Nanobody variants against alpha-like toxin BmK M1

The target was alpha-like toxin BmK M1, from Buthidae.

Target sequence: MNYLVMISFALLLMTGVESVRDAYIAKPHNCVYECARNEYCNDLCTKNGAKSGYCQWVGKYGNGCWCIELPDNVPIRVPGKCHR

Starting nanobody, numbered sequentially along the chain: EVQLVESGGGLVQPGGSLRLSCAASGFTFSNGIMSWVRQAPGKGLEWIGRIYPNEITSYNPSLKSLVTISRDNSKNTLYLQMNSLRAEDTATYYCAKANPEIPIYSGSVEGLDYWGQGTTVTVSS

The predicted pose of the binder on its target:
Amino acid sequence: MNYLVMISFALLLMTGVESVRDAYIAKPHNCVYECARNEYCNDLCTKNGAKSGYCQWVGKYGNGCWCIELPDNVPIRVPGKCHR
Amino acid sequence: EVQLVESGGGLVQPGGSLRLSCAASGFTFSNGIMSWVRQAPGKGLEWIGRIYPNEITSYNPSLKSLVTISRDNSKNTLYLQMNSLRAEDTATYYCAKANPEIPIYSGSVEGLDYWGQGTTVTVSS
Repeated sequence: MNYLVMISFALLLMTGVESVRDAYIAKPHNCVYECARNEYCNDLCTKNGAKSGYCQWVGKYGNGCWCIELPDNVPIRVPGKCHR
Repeated sequence: EVQLVESGGGLVQPGGSLRLSCAASGFTFSNGIMSWVRQAPGKGLEWIGRIYPNEITSYNPSLKSLVTISRDNSKNTLYLQMNSLRAEDTATYYCAKANPEIPIYSGSVEGLDYWGQGTTVTVSS
């Protein structure tokens, strides 16, 4: 760990572009938007500035909306508990 | 167990085209976020692009006009079409599967949990 980590970090900084990432878009308290249809997630994701979205099955979270290239100012699901 | 096996590499002339294949097994392929990555001799890993279950693609901007990623879910196969090949495209080409439980950042090879062995493309006259 060292040079490869530094190269990866430097490449991120060198882009100079607002970070986007693919992730589950989060509701308040770190919860996914549960879904049944891709259209629902695509509308939700694009409304929040993402390129696209779809309903993704992940064993841990059930069916949740996954956003493609979601702006980094939009909250995403992170490791930890979903609190209602 | 997830397995990814690339094929279709070989020698190609400058200006030529080549289609690489990646045979996948051990997971529900249609749910997979799949990527192509390459490594030129003596250089670091370079992300080419990825394809999502909804068939949307994201590409490295510097390669976007030269490559097309597609998938055939009925054959559990990922494809990379390359056109107008140049000597600088000589590299080992890998397919890889992303972990959908963590965020995925463009231009990064982090979060790619499973990799194939690679197939070598040499562009030379």

All structures and effects described here are model-based predictions, and none was tested experimentally.

1. The first swap was E101→D in the binder's CDR3, where glutamate lay against target K60. Placed in the starting design, it shifted predicted binding very favorably, and this mutant became the reference, the design to build on and compare against. D101 touched target G59, K60 and Y61 and hydrogen-bonded to the K60 backbone, while binder N31 and P100 gained contacts on the same loop. The shorter side chain probably let the loop sit closer.

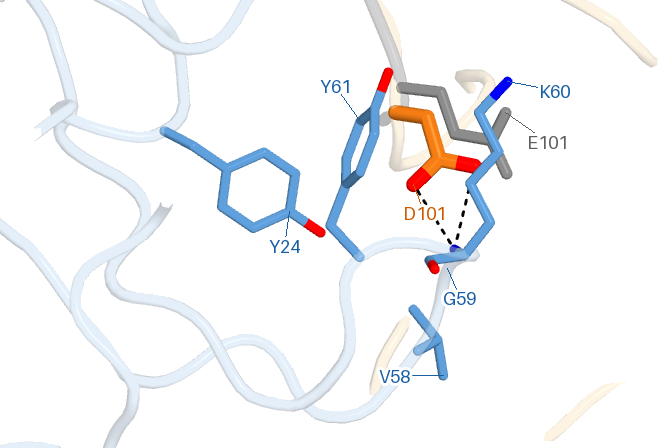
E101→D is shown with the old side chain gray, the new one orange, and target V58, G59, K60 and Y61 blue. Only one of the repeated predictions is pictured each time, with dashes for its possible hydrogen bonds; the description keeps to bonds found in a majority of the models.

2. Y105→E replaced a CDR3 tyrosine that rested on target R21. The mutant showed a predicted affinity loss and was set aside. E105 only grazed target V20 and R21, suggesting that a broad ring against the arginine was worth more than an opposite charge nearby.

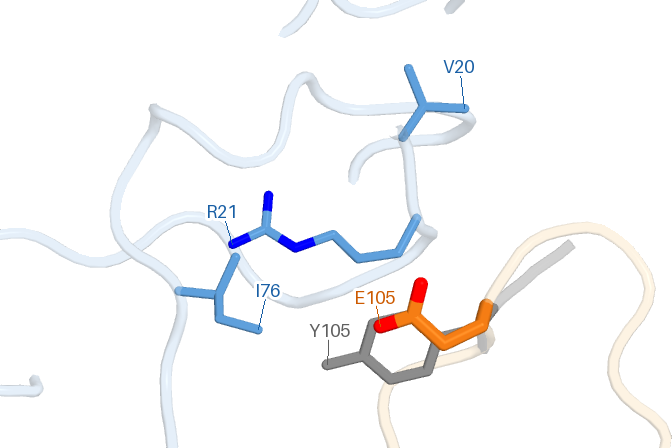
Y105→E is shown beside target V20, R21 and I76.

3. N31→I altered a CDR1 residue touching target V58. Swapped into the reference, it impaired modelled binding and was dropped. I31 reached target W57 as well as V58, but binder D101 lost target Y61. The branched side chain may have disturbed the seating of CDR3 on this loop.

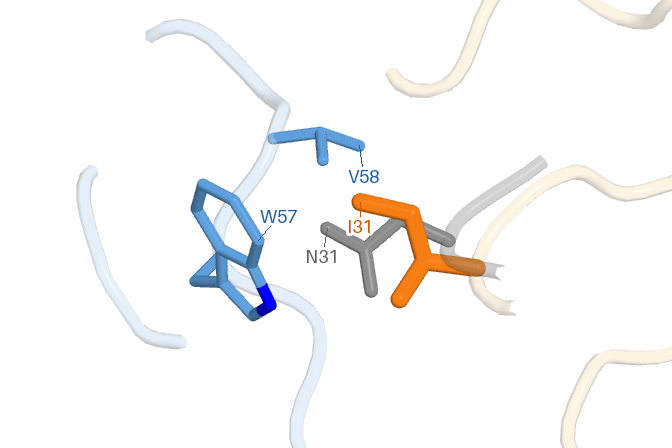
N31→I is shown with target W57 and V58.

4. Y52→I was evaluated in CDR2, where tyrosine hydrogen-bonded to target D22 and lay against D22, Y54 and I68. The result was predicted to be a far looser binder than the reference, which stood. No reliable pose emerged, so new contacts could not be read. Losing both the ring and its hydrogen bond was a plausible cause.

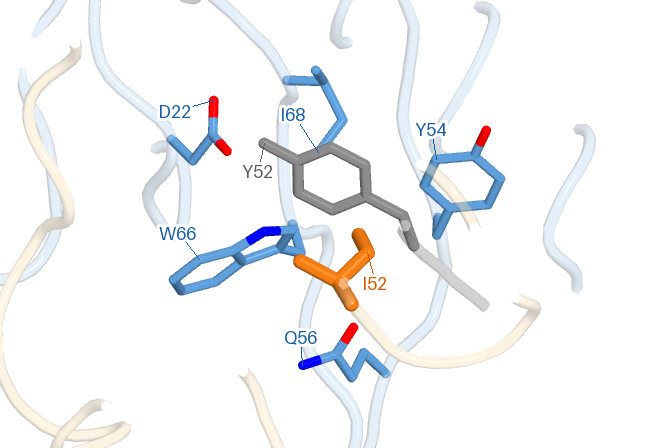
Y52→I is shown among target D22, Y54, W66 and I68.

5. S58→R and P103→A came together. In CDR2, S58 hydrogen-bonded to target E69; in CDR3, P103 sat against target A23 and I76. With both on the binder, computed binding was far down, and neither was kept. R58 formed salt bridges with target D22 and E69, and A103 met target R21. The pose shifted, taking binder Y52 and P53 off target Y54, which may have outweighed the new charge pairs.

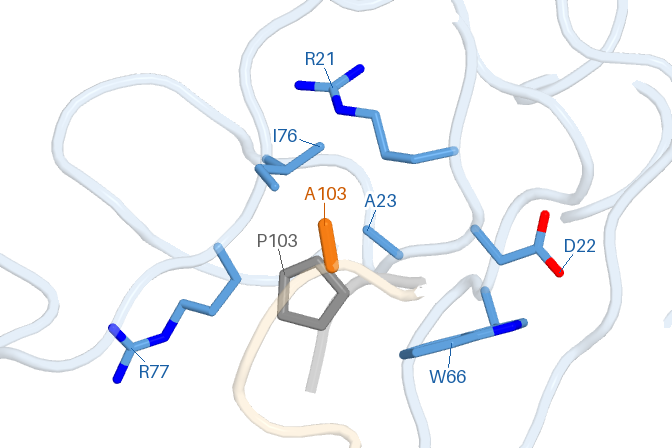
P103→A is shown near target R21, A23 and I76.

6. I56→V shortened a CDR2 residue touching target K51 and I68, and S106→E changed a CDR3 residue with no lasting target contact. Placed in the reference, the pair shifted predicted binding unfavorably and was discarded. V56 kept the same partners and E106 found no stable one, but binder P100 lost target G59 and binder D101 lost target Y61. Contacts at the swapped positions did not explain the loss.

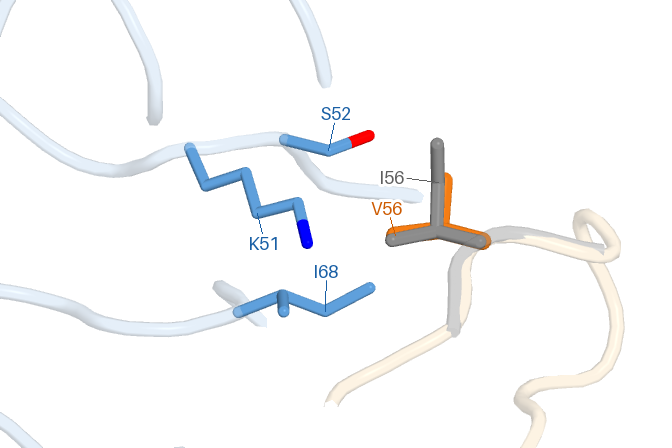
I56→V is shown with target K51, S52 and I68.

7. S58→R, replacing the serine bonded to target E69, was paired with I104→L. In CDR3, I104 touched target D22 and W66 and shared a backbone-to-backbone hydrogen bond with D22. The mutant showed a large predicted affinity loss and was dropped. L104 kept that bond and the W66 contact, while R58 again paired with target D22 and E69. The pose moved, and CDR2 lost its hydrogen bonds to target K51 and S52. Arginine, shared with mutant 5, was the likelier cause, though never tested alone.

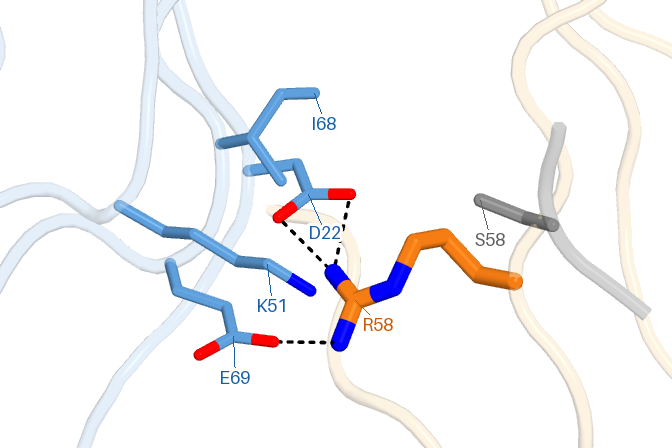
S58→R is shown beside target D22, K51, I68 and E69.

8. N54→F and I56→L both fell in CDR2. N54 hydrogen-bonded to target S52 and touched target Y54, while I56 met target K51 and I68. Swapped into the reference, they impaired predicted binding and were not retained. F54 lay against target N38 and Y54, and L56 against target Y54 and I68. The new nonpolar contacts apparently did not make up for the lost S52 bond and K51 contact.

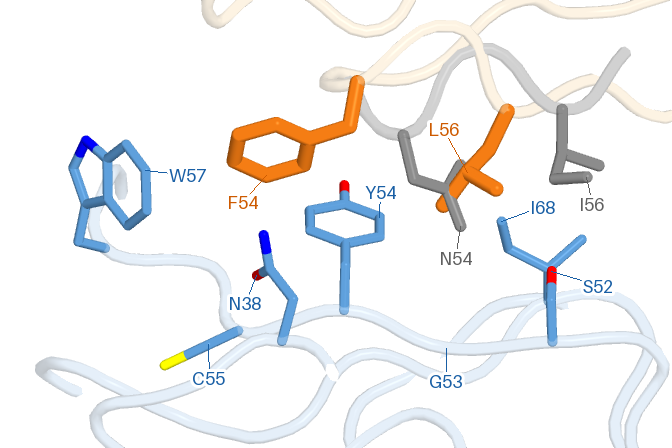
N54→F and I56→L are shown with target N38, S52, Y54 and I68.

9. Y52→H and I56→V were evaluated together. Binder Y52 bonded to target D22 and touched Y54 and I68; binder I56 met target K51 and I68. The mutant was predicted to bind more tightly and became the reference. H52 preserved the tyrosine's contacts and V56 added target S52, although CDR3 lost some contact with target Y61 and D22. A smaller hydrogen-bonding ring beside valine may have fitted the target's strands better, but neither swap could be credited alone.

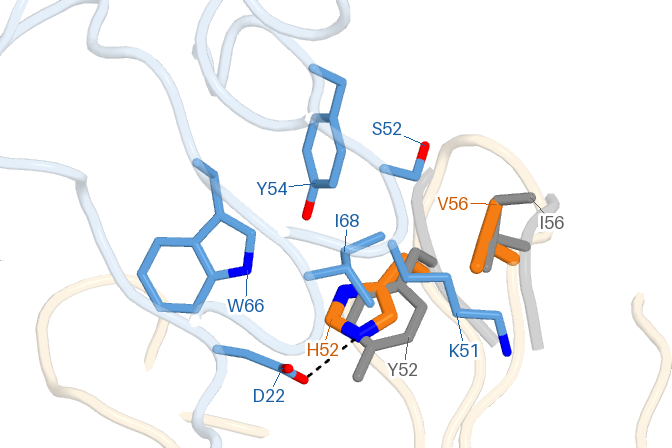
Y52→H and I56→V are shown against target D22, S52, Y54 and I68.

10. P53→M changed a CDR2 proline resting on target Y54, and D101→E lengthened the aspartate that touched target G59 and bonded to the K60 backbone. With these on the binder, modelled binding was down, and the reference stood. M53 still met Y54. E101 traded the K60 bond for a backbone hydrogen bond with target Y61, and binder P100 lost its backbone bond to target Q56. This fitted the preference for aspartate in mutant 1, though methionine may have contributed.

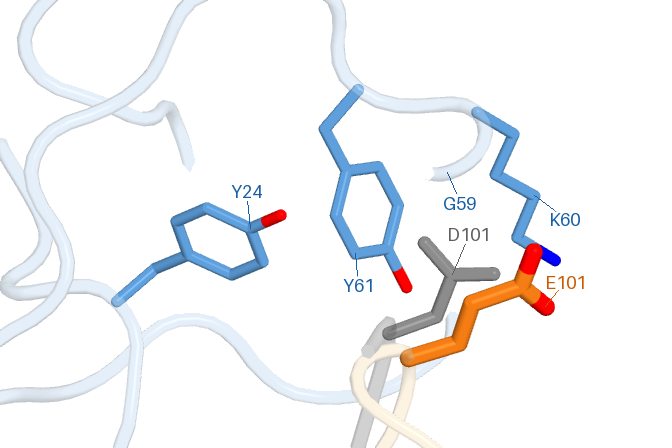
D101→E is shown beside target G59, K60 and Y61.

11. N31→G removed a side chain touching target V58, and I104→L reshaped one lying on target W66. Placed in the reference, the pair shifted predicted binding favorably, and both were carried forward. G31 only brushed target W57 and V58. L104 kept W66 and the backbone bond to target D22, and binder H52 now reached W66 too. Less bulk in CDR1, a better fit around the tryptophan, or both could have been responsible.

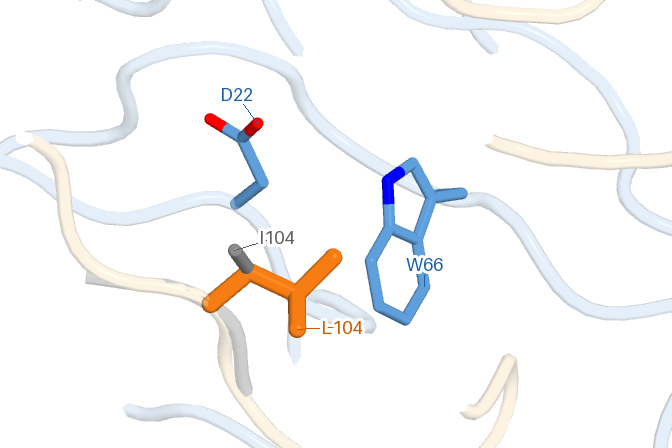
I104→L is shown with target D22 and W66.

12. H52→N came with V56→K. Binder H52 hydrogen-bonded to target D22 and Y54 and touched W66 and I68; binder V56 lay against target K51, S52 and I68. The mutant showed a predicted affinity loss and was set aside. N52 bonded to target D22, Y54 and W66 but made less close contact with D22 and W66, and K56 lost target K51. CDR3 also shed contacts. Loss of the ring, or placing lysine near another lysine, may have outweighed the added hydrogen bond.

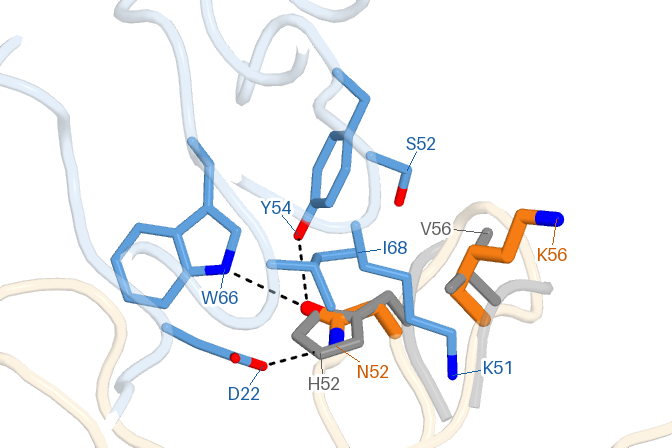
H52→N and V56→K are shown among target D22, K51, Y54 and W66.

13. P103→A replaced the proline on target A23 and I76, and L104→I changed the leucine on target W66. Swapped into the reference, they impaired computed binding and were dropped. A103 scarcely reached the target, while I104 kept the leucine's contacts. Binder H52 lost W66, and binder P100 lost target Q56 and G59. Proline probably supplied both contact surface and loop rigidity, though its share was not isolated.

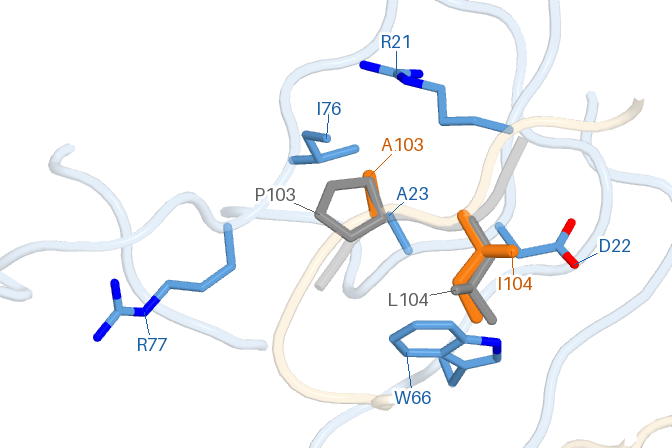
P103→A and L104→I are shown near target D22, A23, W66 and I76.

14. H52→Y was evaluated with P103→A. The histidine bonded to target D22 and Y54 and touched W66 and I68, and the proline met target A23 and I76. The result was expected to bind far more loosely, so the reference stood. Binder Y52 kept the D22 bond but lacked the Y54 bond and W66 contact, and A103 again made only glancing contact. Weakening CDR2 and CDR3 at once may have compounded the loss.

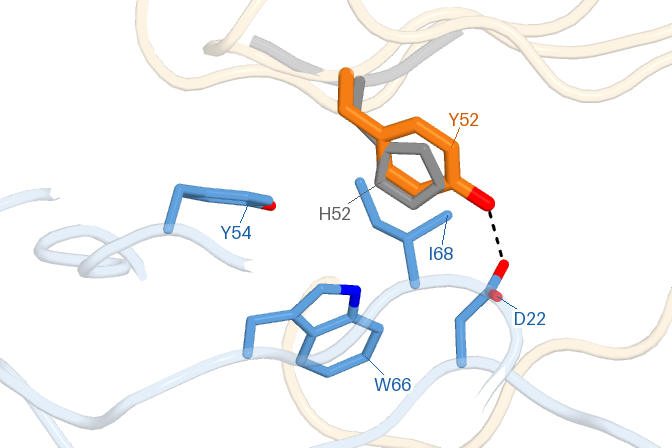
H52→Y is shown with target D22, Y54, W66 and I68.

15. D101→M replaced the aspartate that lay along target G59, K60 and Y61 and bonded to the K60 backbone. With it on the binder, predicted binding was down, and it was not kept. M101 touched target V58 and Y61 without that bond, and binder P100 lost target Q56 and G59. This loop seemed to favor a short hydrogen-bond acceptor over a longer nonpolar chain.

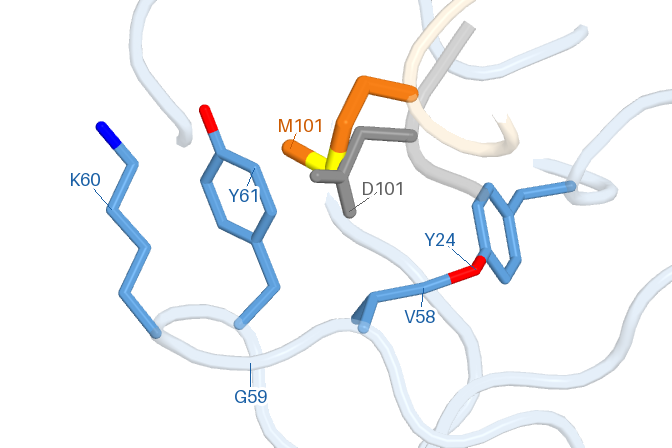
D101→M is shown beside target V58, G59, K60 and Y61.

16. S58→I removed the hydroxyl bonded to target E69. Placed in the reference, it left predicted binding about where it was, and serine stayed. I58 rested against target I68 and E69, while binder V56 lost target S52. Nonpolar contact probably offset the missing hydrogen bond.

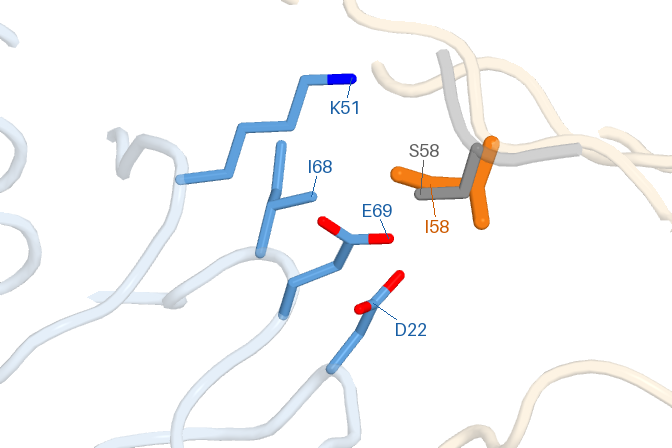
S58→I is shown with target I68 and E69.

17. I33→L changed a CDR1 residue on target W66, and H52→F replaced the histidine bonded to target D22 and Y54. The mutant showed a large predicted affinity loss and was discarded. It adopted a different pose, with L33 on target W57 and F52 on target Q56 and W66. Phenylalanine's inability to make those hydrogen bonds may have freed CDR2, though leucine could also have contributed.

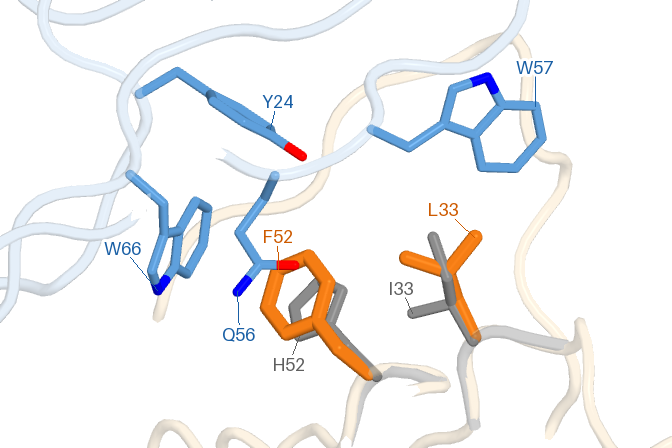
H52→F and I33→L are shown near target Q56, W57 and W66, with the old binder laid onto the new pose.

Mutant 11 ranked highest overall, with predicted binding far better than the start and a confidently modelled interface. It carried N31→G, Y52→H, I56→V, E101→D and I104→L.

Final sequence: EVQLVESGGGLVQPGGSLRLSCAASGFTFSGGIMSWVRQAPGKGLEWIGRIHPNEVTSYNPSLKSLVTISRDNSKNTLYLQMNSLRAEDTATYYCAKANPDIPLYSGSVEGLDYWGQGTTVTVSS

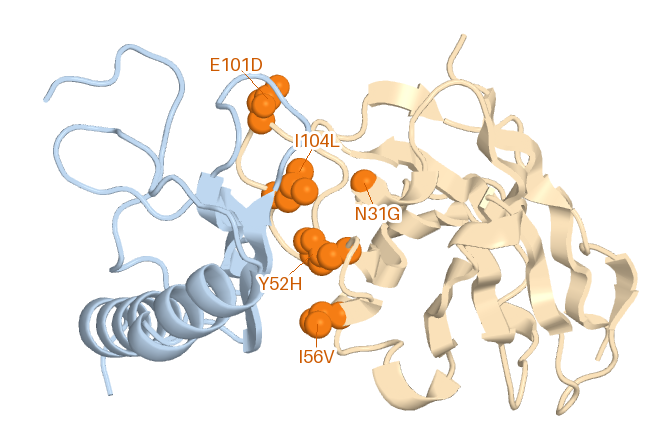
The final complex is shown with the target pale blue, the binder pale orange, and side chains that differ from the start as orange spheres.

Against this target, the predictions favored an interface carried by CDR2 and CDR3, with target D22 held by a salt bridge from binder R50 and hydrogen bonds from binder H52 and the L104 backbone. In CDR3, single swaps supported a short acid at 101 for the target K60 backbone and tyrosine at 105 against target R21. Paired swaps pointed less directly to proline at 103 on target A23 and I76, leucine at 104 on target W66, and glycine at CDR1 position 31. In CDR2, they favored a compact hydrogen-bonding ring at 52, asparagine at 54 for target S52, and valine at 56 when alongside H52.

Binder position 58 accepted serine or isoleucine. The predictions disfavored mutants with arginine there, a nonpolar residue at 52, isoleucine at 31, longer side chains at 101, alanine at 103 or glutamate at 105. New salt bridges brought no predicted benefit when the pose shifted and existing contacts were lost.